This site asks a binder to cover exposed hydrophobic side chains on helices while also accommodating the arginines and lysines right beside them. The target is Arabidopsis thaliana zinc finger CCCH domain-containing protein 19 (NERD), and the binder is an antibody Fv. All structures and binding effects here are computed, not measured.

Target sequence: SDETMEWASKELLDLVVHMRRGDRSFLPMLEVQTLLLAYIKRYNLRDPRRKSQVICDSRLQNLFGKSHVGHFEMLNLLDSHFLK

Starting Fv: VH: QVQLVESGGGVVQPGRSLRLSCTASGFTFNDDEMHWVRQAPGKGLEWVAAISYDGRRKYYADSVKGRFTISRDNSKNILFLQMDSLRLEDTAVYYCARDDWAEAFDIWGQGTLVTFSS VL: DIQMTQSPSSVSASVGDRVTITCRASQGIYSFLAWYQQKPGKAPKLLIYDASSLQSGVPSRFSGSGSGSDFTLTISSLQPEDFATYYCQQTNVFPYTFGGGTKVEHK

The two are predicted to dock like this:
Amino acid sequence: SDETMEWASKELLDLVVHMRRGDRSFLPMLEVQTLLLAYIKRYNLRDPRRKSQVICDSRLQNLFGKSHVGHFEMLNLLDSHFLK
Amino acid sequence: QVQLVESGGGVVQPGRSLRLSCTASGFTFNDDEMHWVRQAPGKGLEWVAAISYDGRRKYYADSVKGRFTISRDNSKNILFLQMDSLRLEDTAVYYCARDDWAEAFDIWGQGTLVTFSS
Amino acid sequence: DIQMTQSPSSVSASVGDRVTITCRASQGIYSFLAWYQQKPGKAPKLLIYDASSLQSGVPSRFSGSGSGSDFTLTISSLQPEDFATYYCQQTNVFPYTFGGGTKVEHK
């Protein structure tokens, strides 16, 4: 169907659409990484006790499947969300 | 006091190997991502490698990929850089640095020099 | 990779001068930019993180501004200890690239 033609998972597109005010156009990995870090900063999701960690909100928990994720870990997990 | 101290630099021959160490003190080492940055004499700074707080994720600059290996021993608070197949263009002072989570490198060591003999 | 273009490459200045250094990223990096000071034979020292936040212990004559792709480091009144080389660095995506440096030296 049309859903299998998207460049990214539903969870990643939700993040992209949120940050880009509805724009779901393709973004390369580098741009997605940039946007993810901006999201974390905007919502102050860094763990103040463990600076390498992010405390996932509901959107990031859907995306990564974890309540806490490391900075480098989440960059690694992004790859599986690119469908093309 | 928060401190990073590099060691293991020296004069080597091209094609040989060298292992750099960076000993951390005064902070909880296993909470922090760590990096190596190098600077050739009279030149600018070049990022070399990064390692996650738990040692499970590693990233490298293209110029060293396949030749250098970053690692850490969190029980001893030591960061390592194994440098194999060394080339003349690897001549530099090598710094270890602490990553303040995508904002900056807030703590640096004083560096260790790697050079080549003719 | 994100290219960081720093200008000028050098500045001749006197004590008391206002010095401005610019840094341009090849793509938007939001505010993920740091500024470092380096003196000969020494490790770099963090001055500014998050584009405009002053690191603890750094004199208030240093300030950073900008966002997106264009950034500025300003020294409001140059002091004798400020003669050094300054580097910007993007901390957004690997590789965490540095600018080419700006040497601030005695006129």
């Amino acid at each position: 169907s049309d859903e299998t033609m998207e460049w990214a998972s539903k969870e990643l597109l939700d993040l992209v659409v949120h940050m880009r005010r509805g724009d779901r156009s393709f973004l390369p990995m580098l741009e997605v990484q940039t946007l993810l870090l901006a999201y974390i900063k905007r919502y102050n999701l860094r763990d103040p006790r463990r600076k390498s960690q992010v405390i996932c909100d509901s959107r990031l928990q859907n995306l990564f499947g974890k309540s806490h994720v490391g900075h480098f870990e989440m960059l690694n997990l992004l790859d599986s969300h690119f469908l093309k | 006091q928060v401190q990073l101290v590099e060691s293991g630099g020296g004069v080597v021959q091209p094609g040989r190997s060298l292992r750099l160490s960076c000993t951390a003190s005064g902070f909880t080492f296993n909470d922090d991502e760590m990096h190596w940055v190098r600077q050739a004499p009279g030149k600018g700074l070049e990022w070399v490698a990064a390692i996650s707080y738990d040692g499970r994720r590693k990233y490298y600059a293209d110029s060293v990929k396949g030749r250098f290996t970053i690692s850490r021993d969190n029980s001893k608070n030591i960061l390592f850089l194994q440098m194999d197949s060394l080339r003349l263009e690897d001549t530099a002072v090598y710094y270890c640095a602490r990553d303040d989570w995508a904002e900056a490198f807030d703590i640096w060591g004083q560096g260790t020099l790697v050079t080549f003999s003719s | 990779d994100i290219q960081m273009t720093q200008s000028p490459s050098s500045v001749s200045a006197s004590v008391g001068d206002r010095v401005t250094i610019t840094c341009r990223a090849s793509q938007g990096i939001y505010s993920f930019l740091a500024w470092y000071q380096q003196k000969p034979g020494k490790a770099p020292k963090l001055l500014i993180y998050d584009a405009s936040s002053l690191q603890s212990g750094v004199p208030s004559r240093f300030s950073g501004s900008g966002s997106g792709s264009d950034f500025t480091l300003t020294i409001s009144s140059l002091q004798p200890e400020d003669f050094a080389t300054y580097y910007c660095q993007q901390t957004n995506v690997f590789p965490y690239t540095f600018g080419g440096g700006t040497k601030v030296e005695h006129k």

Numbering is sequential along each chain, not by an antibody scheme. Binder residues are marked heavy or light, and the rest are the target's.

At the start, heavy Trp101 lies among Leu37, Ile40, Val54, His71 and the loop bearing Arg46 and Lys51. Both antibody chains surround Phe72, and the light chain covers the helix from Thr34 to Lys41.

## Variant 1: heavy Glu33→Ser

Judged against the starting design, heavy Glu33→Ser confers weaker predicted binding. The glutamate rests against Phe72. The variant cannot be placed reliably on the target, so blaming lost bulk or charge is only a guess.

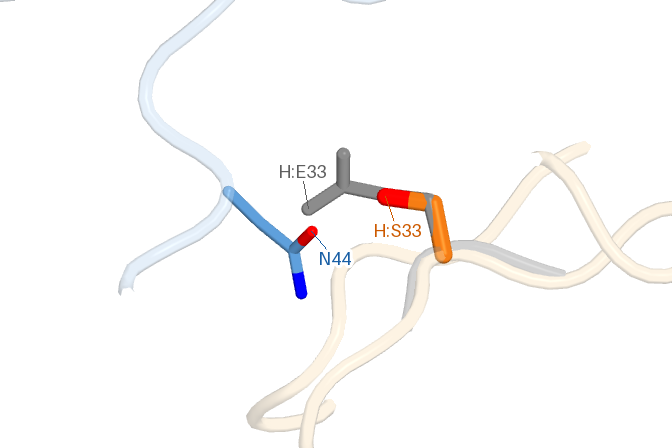
Heavy Glu33→Ser near target Asn44, with the old binder laid onto the new pose (old side chain gray, new orange, target blue). The close-ups each come from a single predicted structure, whose polar contacts are dashed; a bond that most other predictions lack is treated as absent in the text.

## Variant 2: light Phe32→Asp

Introducing light Phe32→Asp is predicted to impair binding severely. The ring covers Leu37, Ala38 and Lys41. No dependable pose emerges for the variant, but a short carboxylate is presumably a poor cover for leucine and alanine, even with a lysine nearby.

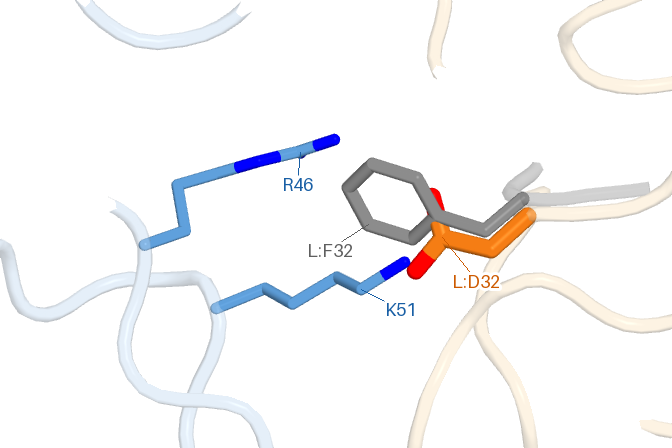
Light Phe32→Asp with target Arg46 and Lys51, the old binder laid onto the new pose.

## Variant 3: heavy Glu33→Thr

The heavy Glu33→Thr variant's engagement with the target is expected to fade. Its pose is too uncertain to show what becomes of the Phe72 contact. Together with serine, it suggests that a small, neutral hydroxyl side chain cannot replace the acid here.

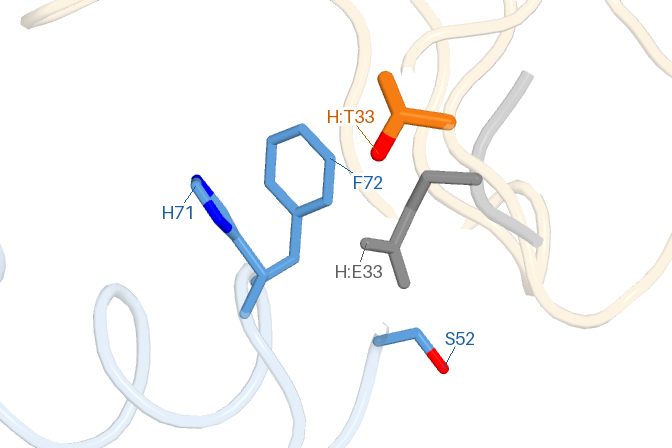
Heavy Glu33→Thr with target Ser52, His71 and Phe72.

## Variant 4: heavy Glu33→Asp

Heavy Glu33→Asp yields a binder predicted to grip more firmly than the start, and it becomes the best design so far. Aspartate keeps the Phe72 contact and adds Ser52, while heavy Asp31 gains a backbone-to-backbone hydrogen bond with that serine.

There are costs: heavy Asp100 loses its salt bridge to Arg46, and heavy Trp101 loses Leu37 and Ile40. Keeping the charge on a shorter side chain may let this antibody loop settle better against the target's basic loop.

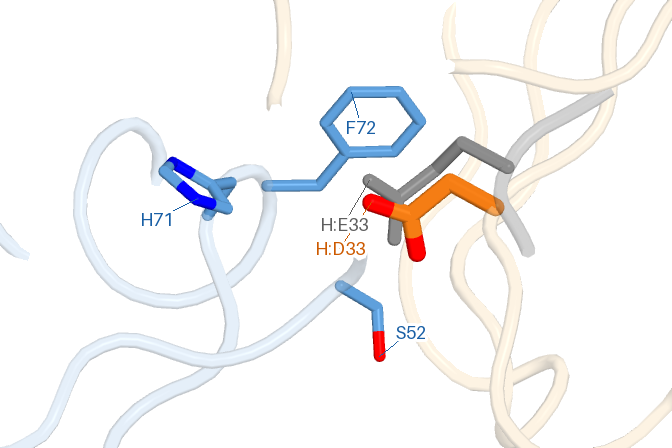
Heavy Glu33→Asp with target Ser52, His71 and Phe72.

## Variant 5: light Asn92→Lys

If you add light Asn92→Lys, predicted binding drops sharply. The asparagine both touches and hydrogen-bonds to Thr34. The variant has no trustworthy pose, but lysine plausibly overshoots that close partner and brings positive charge to an already basic site.

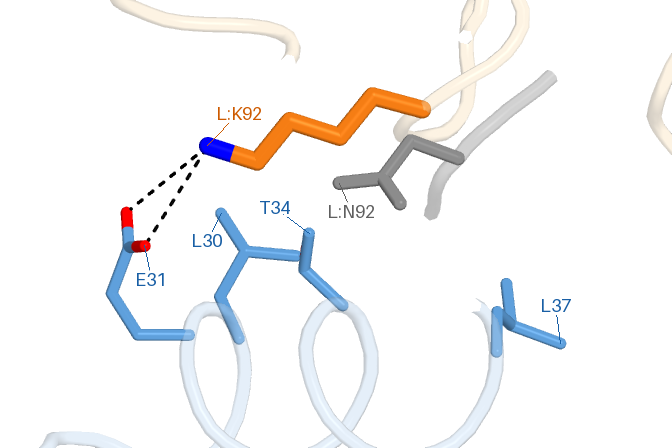
Light Asn92→Lys with target Leu30, Glu31, Thr34 and Leu37.

## Variant 6: heavy Asp32→Tyr

With heavy Asp32→Tyr, the modelled complex seems far more tightly bound, and the mutation is kept. The aspartate only grazes Lys51 and Ser52, whereas tyrosine lies against Lys51. The backbones of heavy Asn30 and heavy Asp31 gain hydrogen bonds to Arg50 and Lys51, respectively.

Lys51 loses a salt bridge with heavy Asp106, but also escapes the like charge of heavy Arg98. The benefit may come from replacing a poorly engaged acid, in a run of three, with a longer neutral side chain.

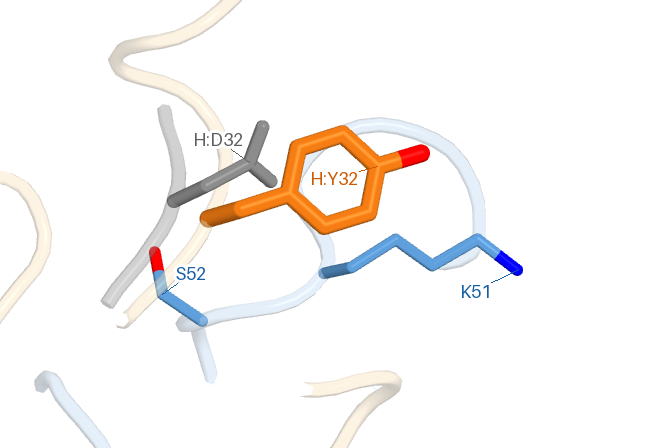
Heavy Asp32→Tyr with target Lys51 and Ser52.

## Variant 7: light Phe32→Met

Judged against the best design so far, light Phe32→Met leaves predicted binding about the same. Methionine still covers Leu37 and Ala38, though not Lys41, so a flexible hydrophobe can apparently stand in for the ring. Phenylalanine stays.

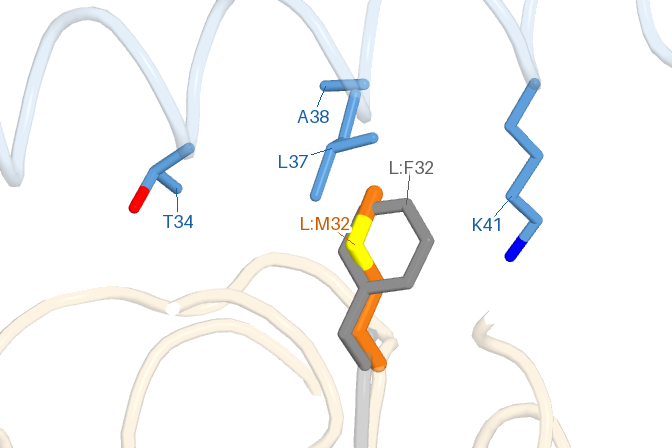
Light Phe32→Met with target Thr34, Leu37, Ala38 and Lys41.

## Variant 8: light Phe32→Tyr

When introduced, light Phe32→Tyr impairs computed binding. Tyrosine keeps Leu37 and hydrogen-bonds to its backbone, but gives up Ala38 and Lys41. Accommodating the hydroxyl probably costs more in packing and desolvation than the new bond repays.

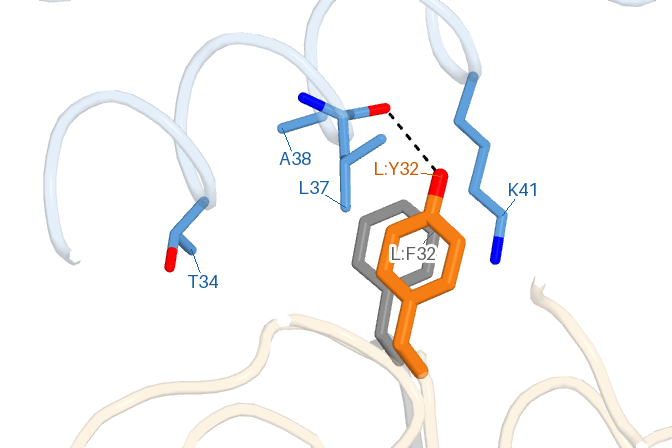
Light Phe32→Tyr with target Thr34, Leu37, Ala38 and Lys41.

## Variant 9: light Phe32→Trp

The light Phe32→Trp variant's engagement is predicted to strengthen, so it carries forward. Tryptophan gives up Ala38 but holds both Leu37 and Lys41, and the backbone of heavy Trp101 gains a hydrogen bond to Arg46. The broad indole may span the leucine and the lysine's aliphatic stem better than phenylalanine does, with no hydroxyl to satisfy.

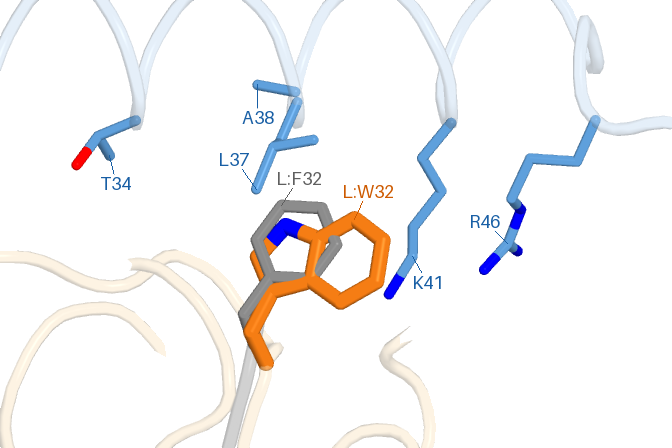
Light Phe32→Trp with target Thr34, Leu37, Ala38, Lys41 and Arg46.

## Variant 10: light Thr91→Val

Light Thr91→Val yields a binder expected to grip less firmly than the best design so far. Neither side chain contacts the target consistently, and light Trp32 even gains Arg46, so the contacts do not explain the loss. Threonine stays.

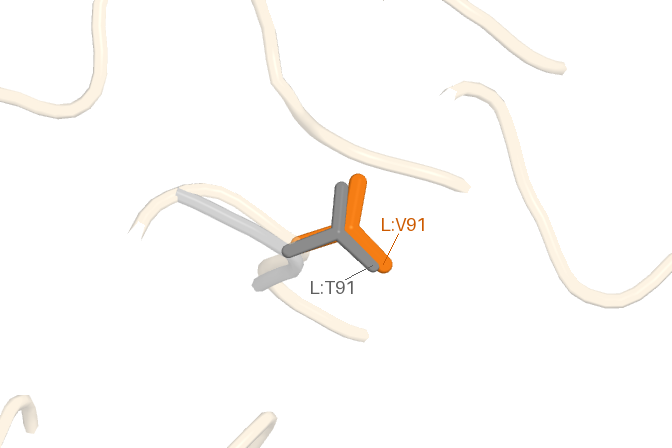
Light Thr91→Val, with no target residue close enough to draw.

## Variant 11: heavy Arg57→Asp and heavy Glu103→Asp

If you make heavy Arg57→Asp and heavy Glu103→Asp together, predicted binding goes up slightly, and both are kept. Heavy Asp57 retains the arginine's Phe72 contact and Asn76 hydrogen bond, and now touches Glu73. Heavy Asp103 keeps the salt bridge to Arg46 but drops the one to Lys41. Nearby, heavy Tyr59 gains a hydrogen bond to Asn76.

A more negative binder may suit this basic site, but neither mutation is tested alone, so neither can take the credit.

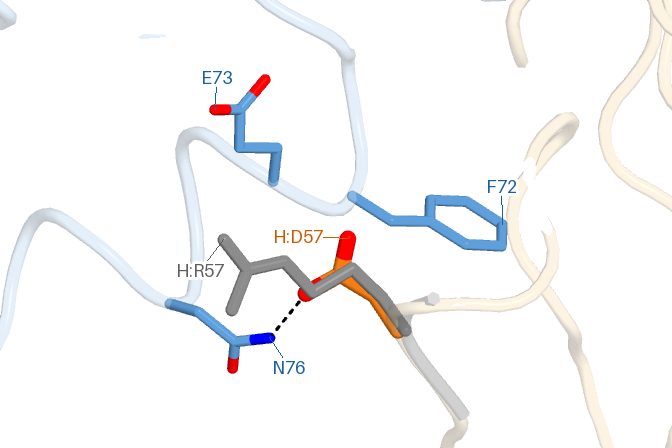
Heavy Arg57→Asp with target Phe72, Glu73 and Asn76.

## Variant 12: heavy Tyr53→Ile

With heavy Tyr53→Ile, the modelled complex seems more loosely bound. Tyrosine lies against Ser52 and Gln53, which isoleucine only brushes, and heavy Asp31 loses its backbone hydrogen bonding to Ser52. The shorter, branched side chain probably lacks the reach to support this edge of the interface.

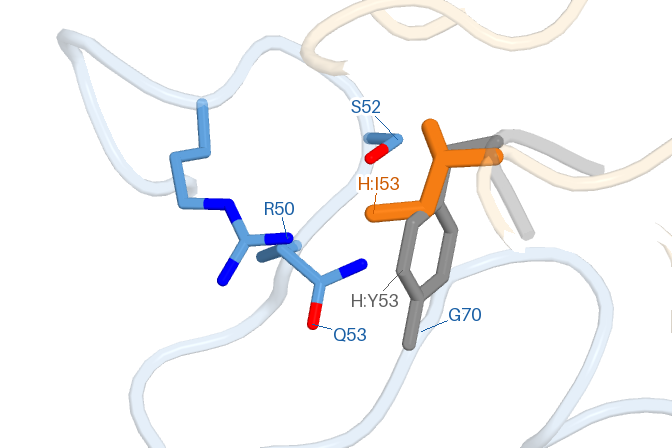
Heavy Tyr53→Ile with target Arg50, Ser52, Gln53 and Gly70.

## Variant 13: heavy Tyr32→Gln

Against the best design so far, heavy Tyr32→Gln makes little difference to predicted binding, and tyrosine stays. Glutamine also rests against Lys51. This suggests that the earlier gain here owes more to reach or loss of charge than to aromaticity.

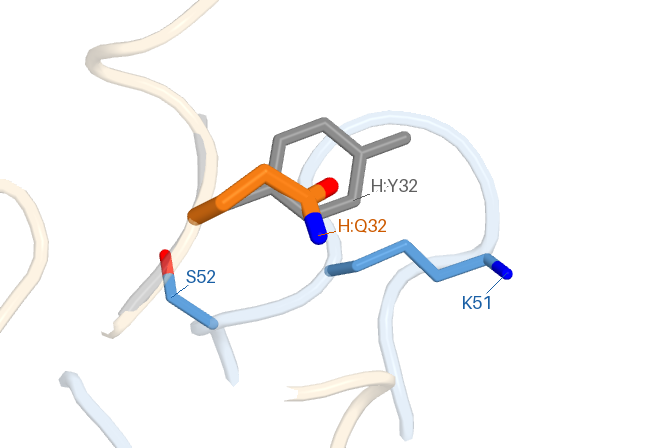
Heavy Tyr32→Gln with target Lys51 and Ser52.

## Variant 14: heavy Tyr59→Phe

Introducing heavy Tyr59→Phe has essentially no effect on computed binding, and it is not kept. Hydrogen bonds to Asn76 and the Phe72 backbone disappear, but the ring touches both residues. Packing seems to matter more here than the hydroxyl.

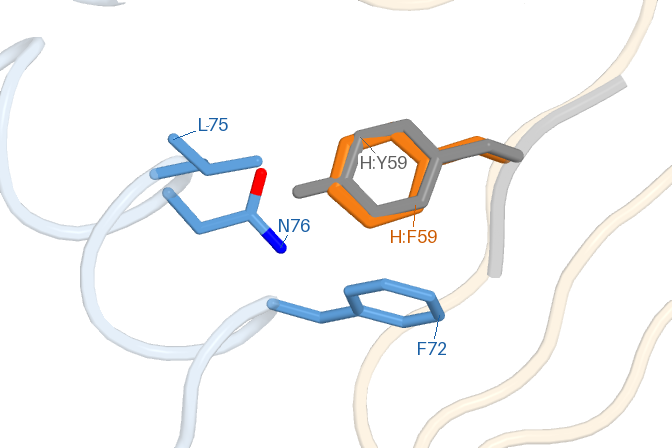
Heavy Tyr59→Phe with target Phe72, Leu75 and Asn76.

## What this target wants

The best design overall is variant 11, which is predicted to bind far better than the start. It carries heavy Asp32→Tyr, heavy Glu33→Asp, heavy Arg57→Asp, heavy Glu103→Asp and light Phe32→Trp.

Final Fv: VH: QVQLVESGGGVVQPGRSLRLSCTASGFTFNDYDMHWVRQAPGKGLEWVAAISYDGRDKYYADSVKGRFTISRDNSKNILFLQMDSLRLEDTAVYYCARDDWADAFDIWGQGTLVTFSS VL: DIQMTQSPSSVSASVGDRVTITCRASQGIYSWLAWYQQKPGKAPKLLIYDASSLQSGVPSRFSGSGSGSDFTLTISSLQPEDFATYYCQQTNVFPYTFGGGTKVEHK

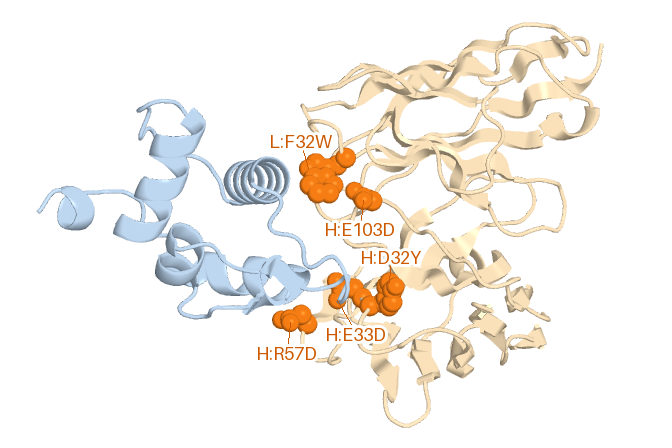
The final complex, with the target pale blue, the binder pale orange and side chains that differ from the start as orange spheres.

The predictions favor an aromatic core bordered by well-placed acids. Heavy Trp101 sits at the center, while heavy Asp31, heavy Asp100, heavy Asp103 and light Asp50 pair with Arg49, Lys51, Arg46 and Lys41, respectively. These roles rest on modelled contacts, since none of these positions is varied alone.

Over Leu37 and Lys41, the predictions favor a large hydrophobe at light 32, with tryptophan the best tried. Along the stretch from Lys51 to Gln53, they favor neutral tyrosine or glutamine at heavy 32, aspartate at heavy 33 and tyrosine at heavy 53. Beside Phe72, either tyrosine or phenylalanine serves at heavy 59.

They argue against aspartate or tyrosine at light 32, lysine in place of light Asn92, valine at light 91, serine or threonine at heavy 33, and isoleucine at heavy 53. They also caution against choosing an acid just because a target lysine is close: at position 32 of either antibody chain, aspartate fares far worse than a larger neutral side chain.